Engineer: The site on this Actinomycetes phosphohistidine phosphatase mixes arginines and histidines with an aspartate, tyrosines and prolines. A binder has to repay the cost of stripping water from charged groups while also fitting the nonpolar surfaces.

The target sequence is: MVKTLVLVRHAKAANPEGVPDHERPLSEQGRRDAPEVGRWLQSAGTAPQVALVSSAARTQETFQLLAGELATAPEARFTDEAYYAGAGELLELIRSLPEDGPSAVVVAHNPGISSLANALDDGESTVEDTTRLRTGMPTSSLAMFRVSTEWSALDPGTARLTAFAVARG

The starting design, a 70-residue minibinder, is: MKVLVRLANGNEYLFMIKRPGPDIPPQIFVADWAEYKGKFKAVDQIDTTEETKKMSDEELVEYGKRELDD

In silico complex, binder last:
């Protein structure tokens, strides 16, 4: 069964005085950008069924705003485990997804989300997409993959990068 | 290179600057100083551009402070 995985780096966050990092909200720019991630997914015909979302305020806000632009919102799991997870920890979370779900979105942080995206790519994607990904994942960017394995068998080099986009409102 | 950064609002972060090569903009990773236990754990990364390639380390630190302060 072919699956779709979308990796999203949260939108731009504000840094107000006295707010712990975990609680930093989106900036005004981030609140404009985050819905555009959802609009991109909707226009591309991508309908994630489930979401893995870091418990940080900025990742939750990014998810809520992008999901508001989808015809059907994904079922979200908010987890501390994704907060400053590296690529390996994020991969383990994805590997635990229900196998009967054909599509997922992950909203998390750099460097982990960018490192995972670069690791998953099978080297068969266009030069344009892979060059953009290798350069880095800015805030409110997404990398979309075709996954031909079970979630539990997802591994570095086993997915095909099919799109890369940076959402700006 | 690692450097402790204090923003105008008093918040403190540890920046790690990496230069992966001449074709890739420099990378500025951010760790929460209050949570630092001798191992760098990034909680953020500053968006960089082609123009940041020309910046010195000191200029990159000031750039990162402005971006994080936004």
């Amino acid at each position: 069964m072919v699956k779709t995985l979308v990796l999203v780096r949260h939108a731009k966050a504000a840094n107000p005085e006295g707010v712990p990092d975990h609680e930093r909200p989106l900036s005004e720019q981030g609140r404009r950008d985050a819905p555009e991630v959802g609009r991109w997914l909707q226009s591309a015909g991508t309908a994630p069924q489930v979401a893995l979302v870091s418990s940080a305020a900025r990742t939750q806000e990014t998810f809520q705003l992008l999901a508001g632009e989808l015809a059907t919102a994904p079922e979200a799991r908010f987890t501390d485990e994704a907060y400053y997870a590296g690529a390996g920890e994020l991969l383990e979370l994805i590997r635990s997804l229900p196998e009967d779900g054909p599509s997922a979105v992950v909203v998390a942080h750099n460097p982990g989300i960018s490192s995972l995206a670069n690791a998953l790519d099978d080297g068969e994607s266009t030069v344009e997409d892979t060059t953009r990904l290798r350069t880095g994942m800015p805030t409110s960017s997404l990398a979309m993959f075709r996954v031909s394995t079970e979630w539990s068998a997802l591994d570095p080099g086993t997915a095909r990068l099919t799109a890369f986009a940076v959402a700006r409102g | 290179m690692k450097v402790l950064v204090r923003l105008a609002n008093g918040n403190e972060y540890l920046f790690m600057i990496k230069r992966p090569g001449p074709d890739i903009p420099p990378q500025i990773f951010v760790a929460d100083w209050a949570e630092y236990k001798g191992k760098f754990k990034a909680v953020d990364q500053i968006d960089t551009t082609e123009e940041t390639k020309k910046m010195s380390d000191e200029e990159l630190v000031e750039y990162g402070k402005r971006e994080l302060d936004d």

Analyst: Every structure and binding outcome here comes from computation, not experiment. Each trial makes a mutation in the best design so far, the incumbent, and is judged against it.

Engineer: Would D70->E, at the binder's C-terminus, be preferred over the starting design?

Analyst: No; neither is predicted to bind better. D70 lies against target K12 and forms a salt bridge with it, whereas the longer glutamate only grazes that lysine. The bridge seems to contribute little, and the starting design stays.

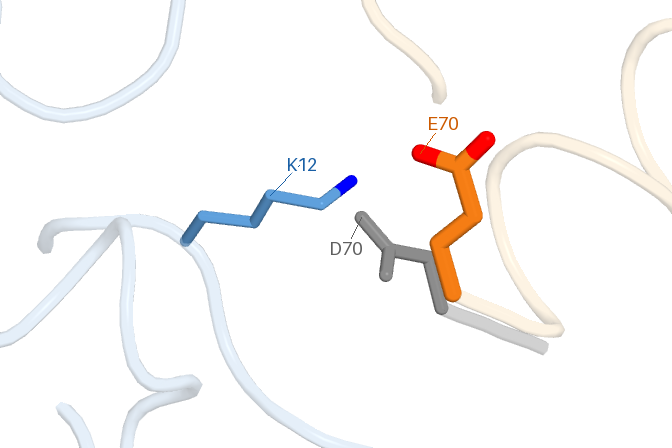
D70->E beside target K12, with the old side chain in gray, the new one in orange and target residues in blue. Only one of the repeated predictions is pictured each time, with dashes for its possible hydrogen bonds; some don't hold up in repeat predictions, and the text doesn't count them.

Engineer: Is binding gained or reduced with P25->L, in a binder loop?

Analyst: Neither; predicted binding is about the same. Proline and leucine both rest against target T135, so the larger hydrophobic side chain finds no new partner. P25 stays.

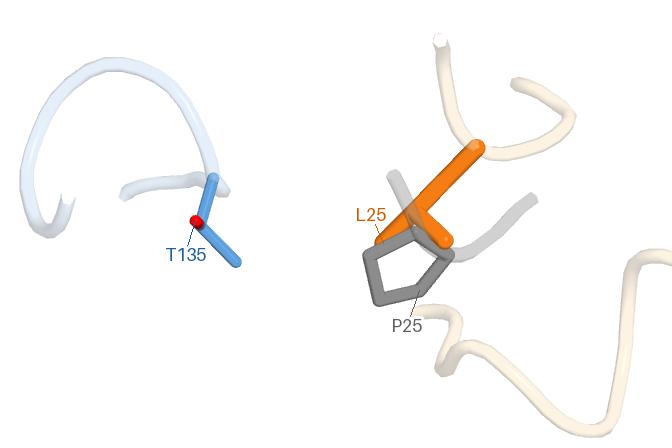
P25->L beside target T135.

Engineer: Is A34->Y, on strand 3, expected to keep, gain or lose binding?

Analyst: It is expected to gain. Alanine has no steady target contact, but tyrosine reaches target Y84. Binder Y36 also settles against Y84, and binder D32 hydrogen-bonds to it. Binder V43 gains a backbone hydrogen bond to target H109 while leaving target D21. Better coverage of the Y84 ring plausibly explains the gain, and Y34 joins the incumbent.

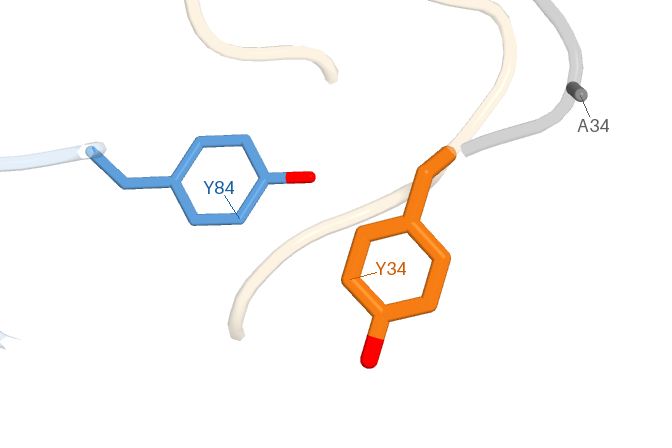
A34->Y beside target Y84, with the old binder laid onto the new pose.

Engineer: Is the loop mutation D47->W likely to make the binder stickier?

Analyst: No, it is predicted to be far less sticky. D47 forms a salt bridge with target R9, sits against target P138 and hydrogen-bonds to the backbone of target T139. With tryptophan, no reliable bound arrangement emerges, so its contacts are unknown. Lost charge and added bulk could both be responsible. D47 stays.

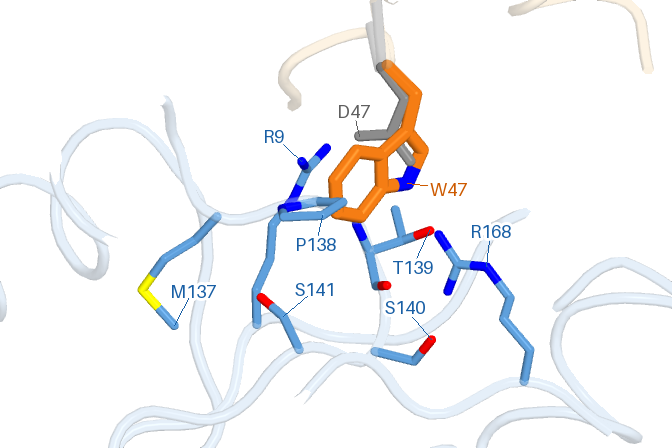
D47->W laid onto the earlier design's pose, among target residues including R9, P138, T139 and R168.

Engineer: Say whether D70->R raises binding.

Analyst: It does, in the predictions. In this incumbent, D70 only brushes target K12, A13, A14 and S27, and arginine only brushes K12. Since glutamate makes no difference here, the change of charge may matter, but the contacts don't explain the gain. R70 is carried forward with Y34.

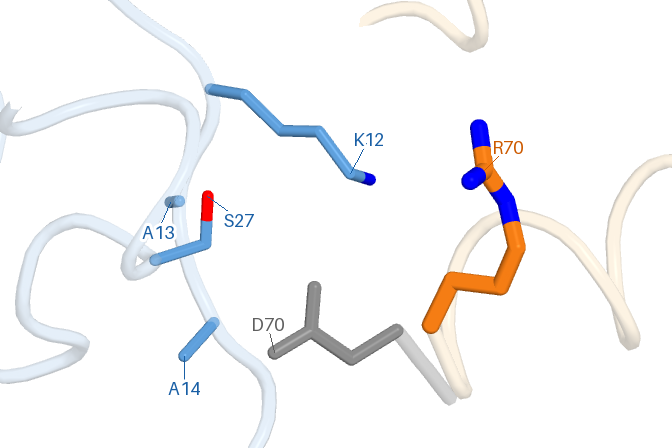
D70->R with target K12, A13, A14 and S27.

Engineer: Say what D32->V, on strand 3, does to the interaction.

Analyst: It tightens the modelled interaction. Both side chains lie against target D21, but aspartate puts one negative charge beside another, and valine probably relieves that repulsion. Other contacts shift too. Binder Y13 moves its hydrogen bond from target N15 to D21, and binder N9 picks up one to N15. Binder N11 trades hydrogen bonds to the backbone of target P16 and G18 for contact with P20. V32 enters the incumbent.

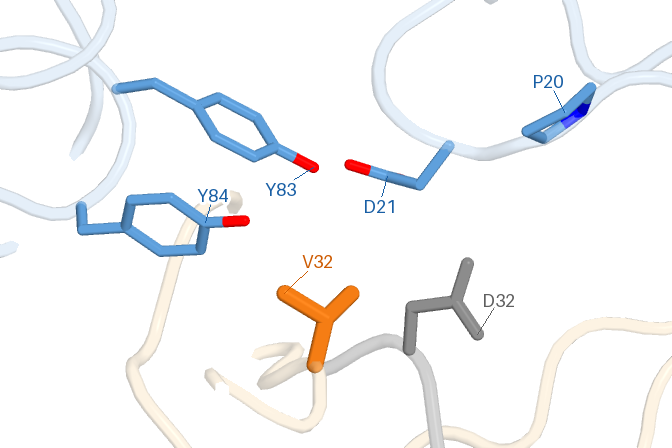
D32->V with target P20, D21, Y83 and Y84.

Engineer: Would Y13->E, on strand 2, be preferred over the incumbent?

Analyst: No; their computed binding is about equal. Tyrosine touches and hydrogen-bonds to target D21, while glutamate merely skims target N15. Among other shifts, binder N9 loses its bond to N15, but binder N11 regains its bonds to the backbone of target P16 and G18, which may compensate. Y13 stays.

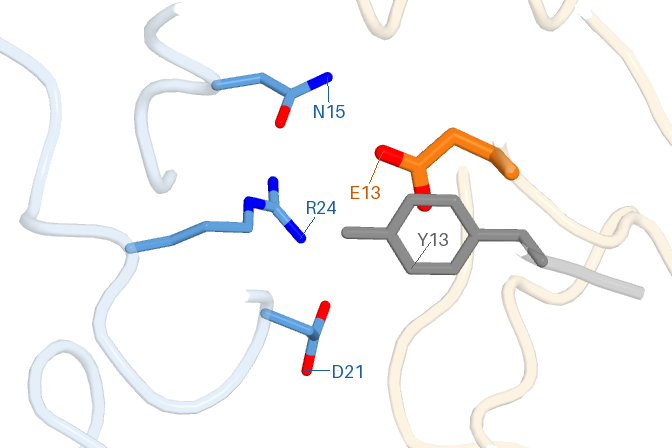
Y13->E with target N15, D21 and R24.

Engineer: Is binding gained or reduced with D44->T, on strand 4?

Analyst: Reduced, by prediction. D44 forms salt bridges with target R9 and R24. Threonine keeps the backbone-to-backbone hydrogen bond with target N110 but has no charge to offer the arginines, which is the likely cost. Binder D47 also slips off target P138, and new contacts between binder N11 and target D21 evidently don't make up the difference. The incumbent stands.

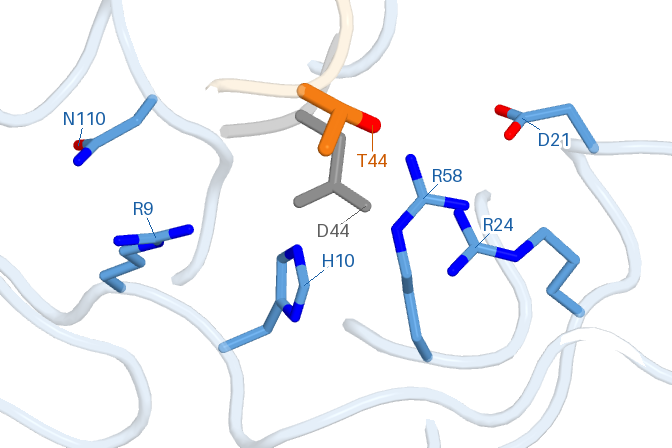
D44->T among target residues including R9, R24 and N110.

Engineer: Should I expect D47->N to keep, gain or lose binding?

Analyst: Expect it to lose a great deal. Asparagine is nearly the same size as aspartate, but neutral. The salt bridge to target R9 becomes a hydrogen bond, and the contacts with target P138 and T139 disappear. That suggests losing the charge is damaging even without tryptophan's bulk. D47 stays.

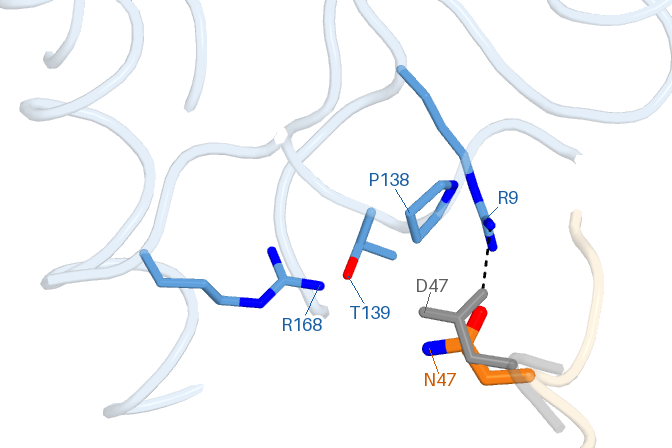
D47->N with target R9, P138, T139 and R168.

Engineer: Is N11->Y, on strand 2, likely to make the binder stickier?

Analyst: No, predicted binding is essentially unchanged. Asparagine touches target P20, and tyrosine spreads across target G18, V19 and P20, while binder Y13 redirects its hydrogen bond to the backbone of target D21. Covering more of this target loop brings no evident reward, so N11 remains.

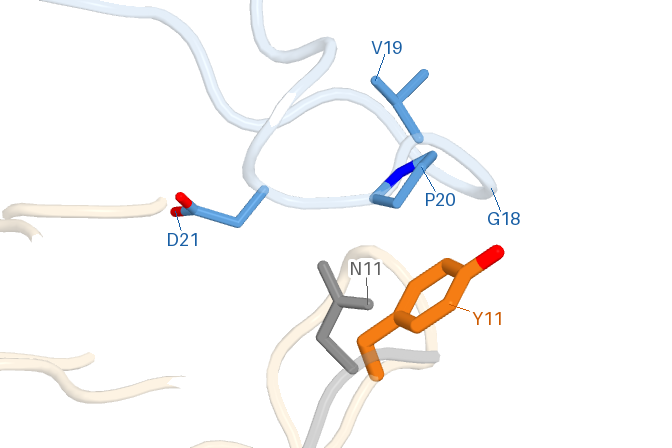
N11->Y with target G18, V19, P20 and D21.

Engineer: Say whether F29->I, on strand 3, raises binding.

Analyst: It doesn't; computed binding is flat. Either side chain rests on target P111, suggesting that this nonpolar contact needs no aromatic ring. Binder Q45 loses its hydrogen bond to target N110, and the backbone of binder L68 replaces binder D69 as a partner for target N15. F29 stays.

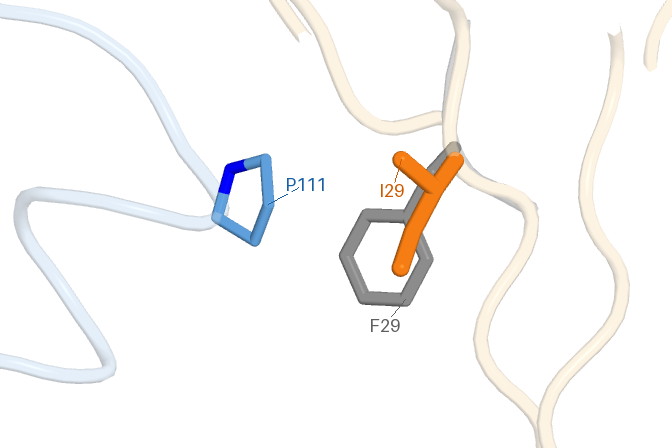
F29->I beside target P111.

Engineer: What does D47->E do to the interaction?

Analyst: Nothing notable; the predicted interaction holds. Glutamate preserves the salt bridge to target R9, the contact with target P138 and the hydrogen bond to the backbone of target T139. Binder E67 and D69 lose hydrogen bonds to target K12 and N15 at no apparent cost. Set beside asparagine and tryptophan, this implies that position 47 needs a carboxylate and tolerates a little extra length. The incumbent keeps D47.

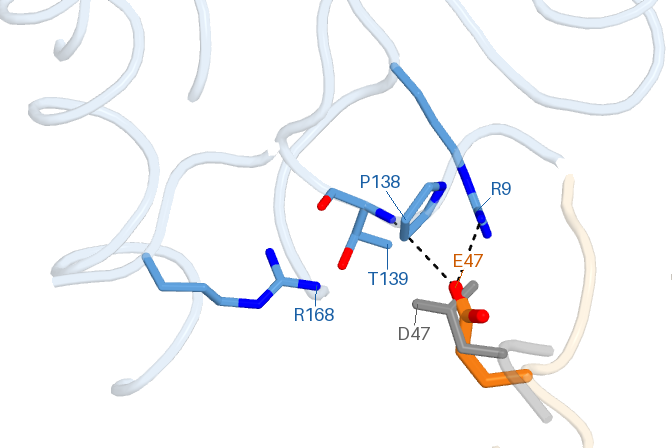
D47->E with target R9, P138, T139 and R168.

Engineer: Would L7->Y, on strand 1, be preferred over the incumbent?

Analyst: Yes, it is predicted to bind better. Yet leucine and tyrosine alike make only glancing contact with target N15. Binder N9 exchanges its hydrogen bond to N15 for contact with target G18, binder N11 leaves target P20, and binder Y13 loses its hydrogen bond to target D21. These contacts don't account for the gain, which may be indirect. Y7 joins V32, Y34 and R70 in the incumbent.

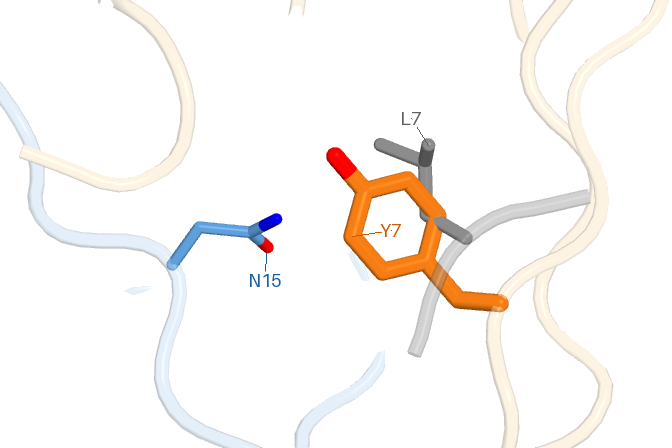
L7->Y beside target N15.

Engineer: Is binding gained or reduced with L68->V, in helix 2?

Analyst: Greatly reduced, according to the predictions. Both residues lie against target N15, and binder N11 even regains contact with target P20, so the contacts leave the loss unexplained. Valine is shorter and branches close to the backbone, which suits helices less well, so it might disturb the binder's own structure. L68 stays.

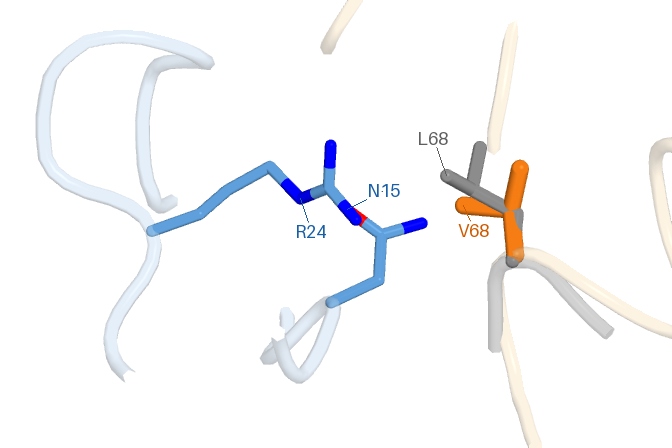
L68->V with target N15 and R24.

Engineer: Is D44->N expected to keep, gain or lose binding?

Analyst: It is expected to lose heavily. Like threonine, asparagine retains the backbone hydrogen bond with target N110 and gives up the salt bridges to target R9 and R24. Binder D47 also loses a hydrogen bond to target T139, and a new salt bridge from binder K41 to target E89 brings no rescue. Both neutral replacements point to a need for charge, though it is unclear why this loss is larger. D44 remains.

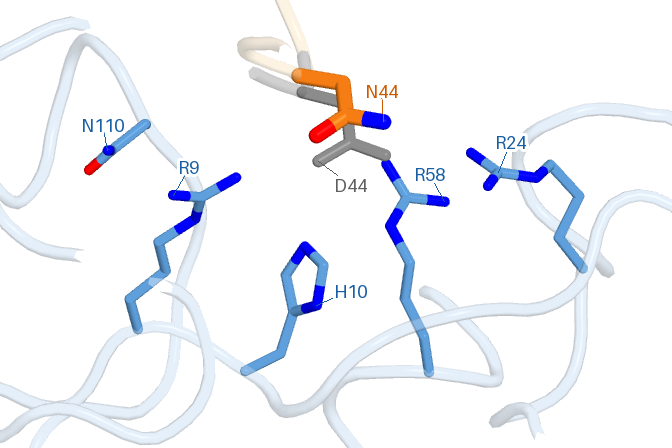
D44->N among target residues including R9, R24 and N110.

Engineer: Is I24->K, in a binder loop, likely to make it stickier?

Analyst: No, it is modelled as less sticky. Isoleucine nestles against target T135, whereas lysine finds no lasting partner, and binder D47 loses a hydrogen bond to target T139. Lost nonpolar contact is a plausible cause, perhaps compounded by a positive charge near target R134. I24 stays.

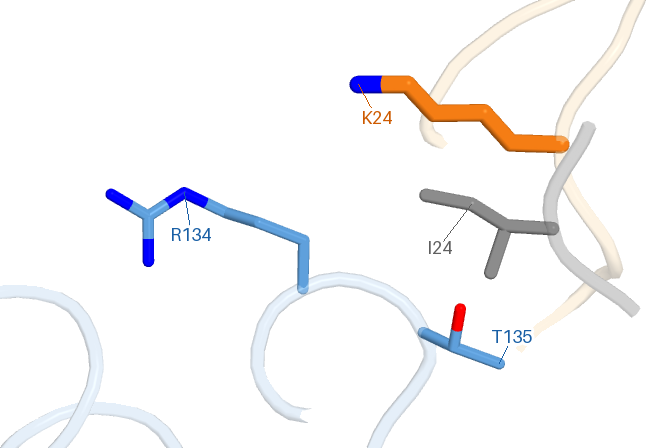
I24->K with target R134 and T135.

Engineer: Which design comes out best overall?

Analyst: The one carrying L7->Y + D32->V + A34->Y + D70->R. It is predicted to bind far better than the start, with a confidently modelled interface.

Its sequence is: MKVLVRYANGNEYLFMIKRPGPDIPPQIFVAVWYEYKGKFKAVDQIDTTEETKKMSDEELVEYGKRELDR

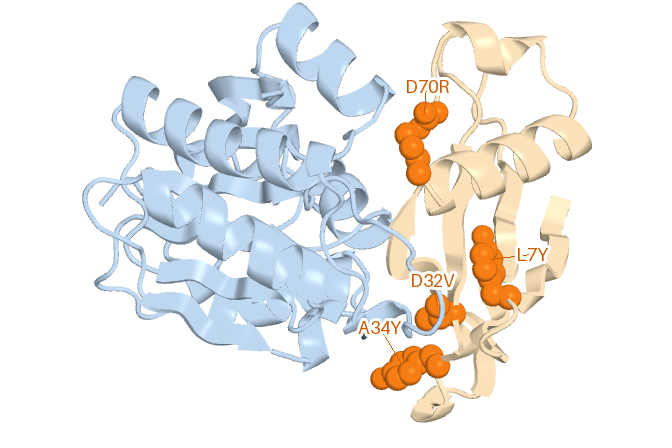
The whole final complex, with the target in pale blue, the binder in pale orange and the side chains that differ from the start as orange spheres.

Engineer: What does this target want from a binder?

Analyst: The predictions favor carboxylates facing its arginines. In the final design, binder D44 pairs with target R9 and R24, and binder D47 with target R9 and R168. Glutamate also serves at 47. Alongside them, the backbone of binder V43 and Q45 hydrogen-bonds to target R58, H109 and R9, though no trial tests those positions.

Around that core, they favor tyrosine at binder position 34 against target Y84, valine rather than an acid at 32 beside target D21, and isoleucine at 24 against target T135. Phenylalanine or isoleucine at 29 covers target P111 about equally well. Binder Y7, L68 and R70 are also preferred, for reasons the contacts leave open, while the mutations tried at binder positions 11, 13 and 25 make little difference. The changes to avoid, by these predictions, are neutralizing binder position 44 or 47, putting lysine at 24 and shortening 68 to valine.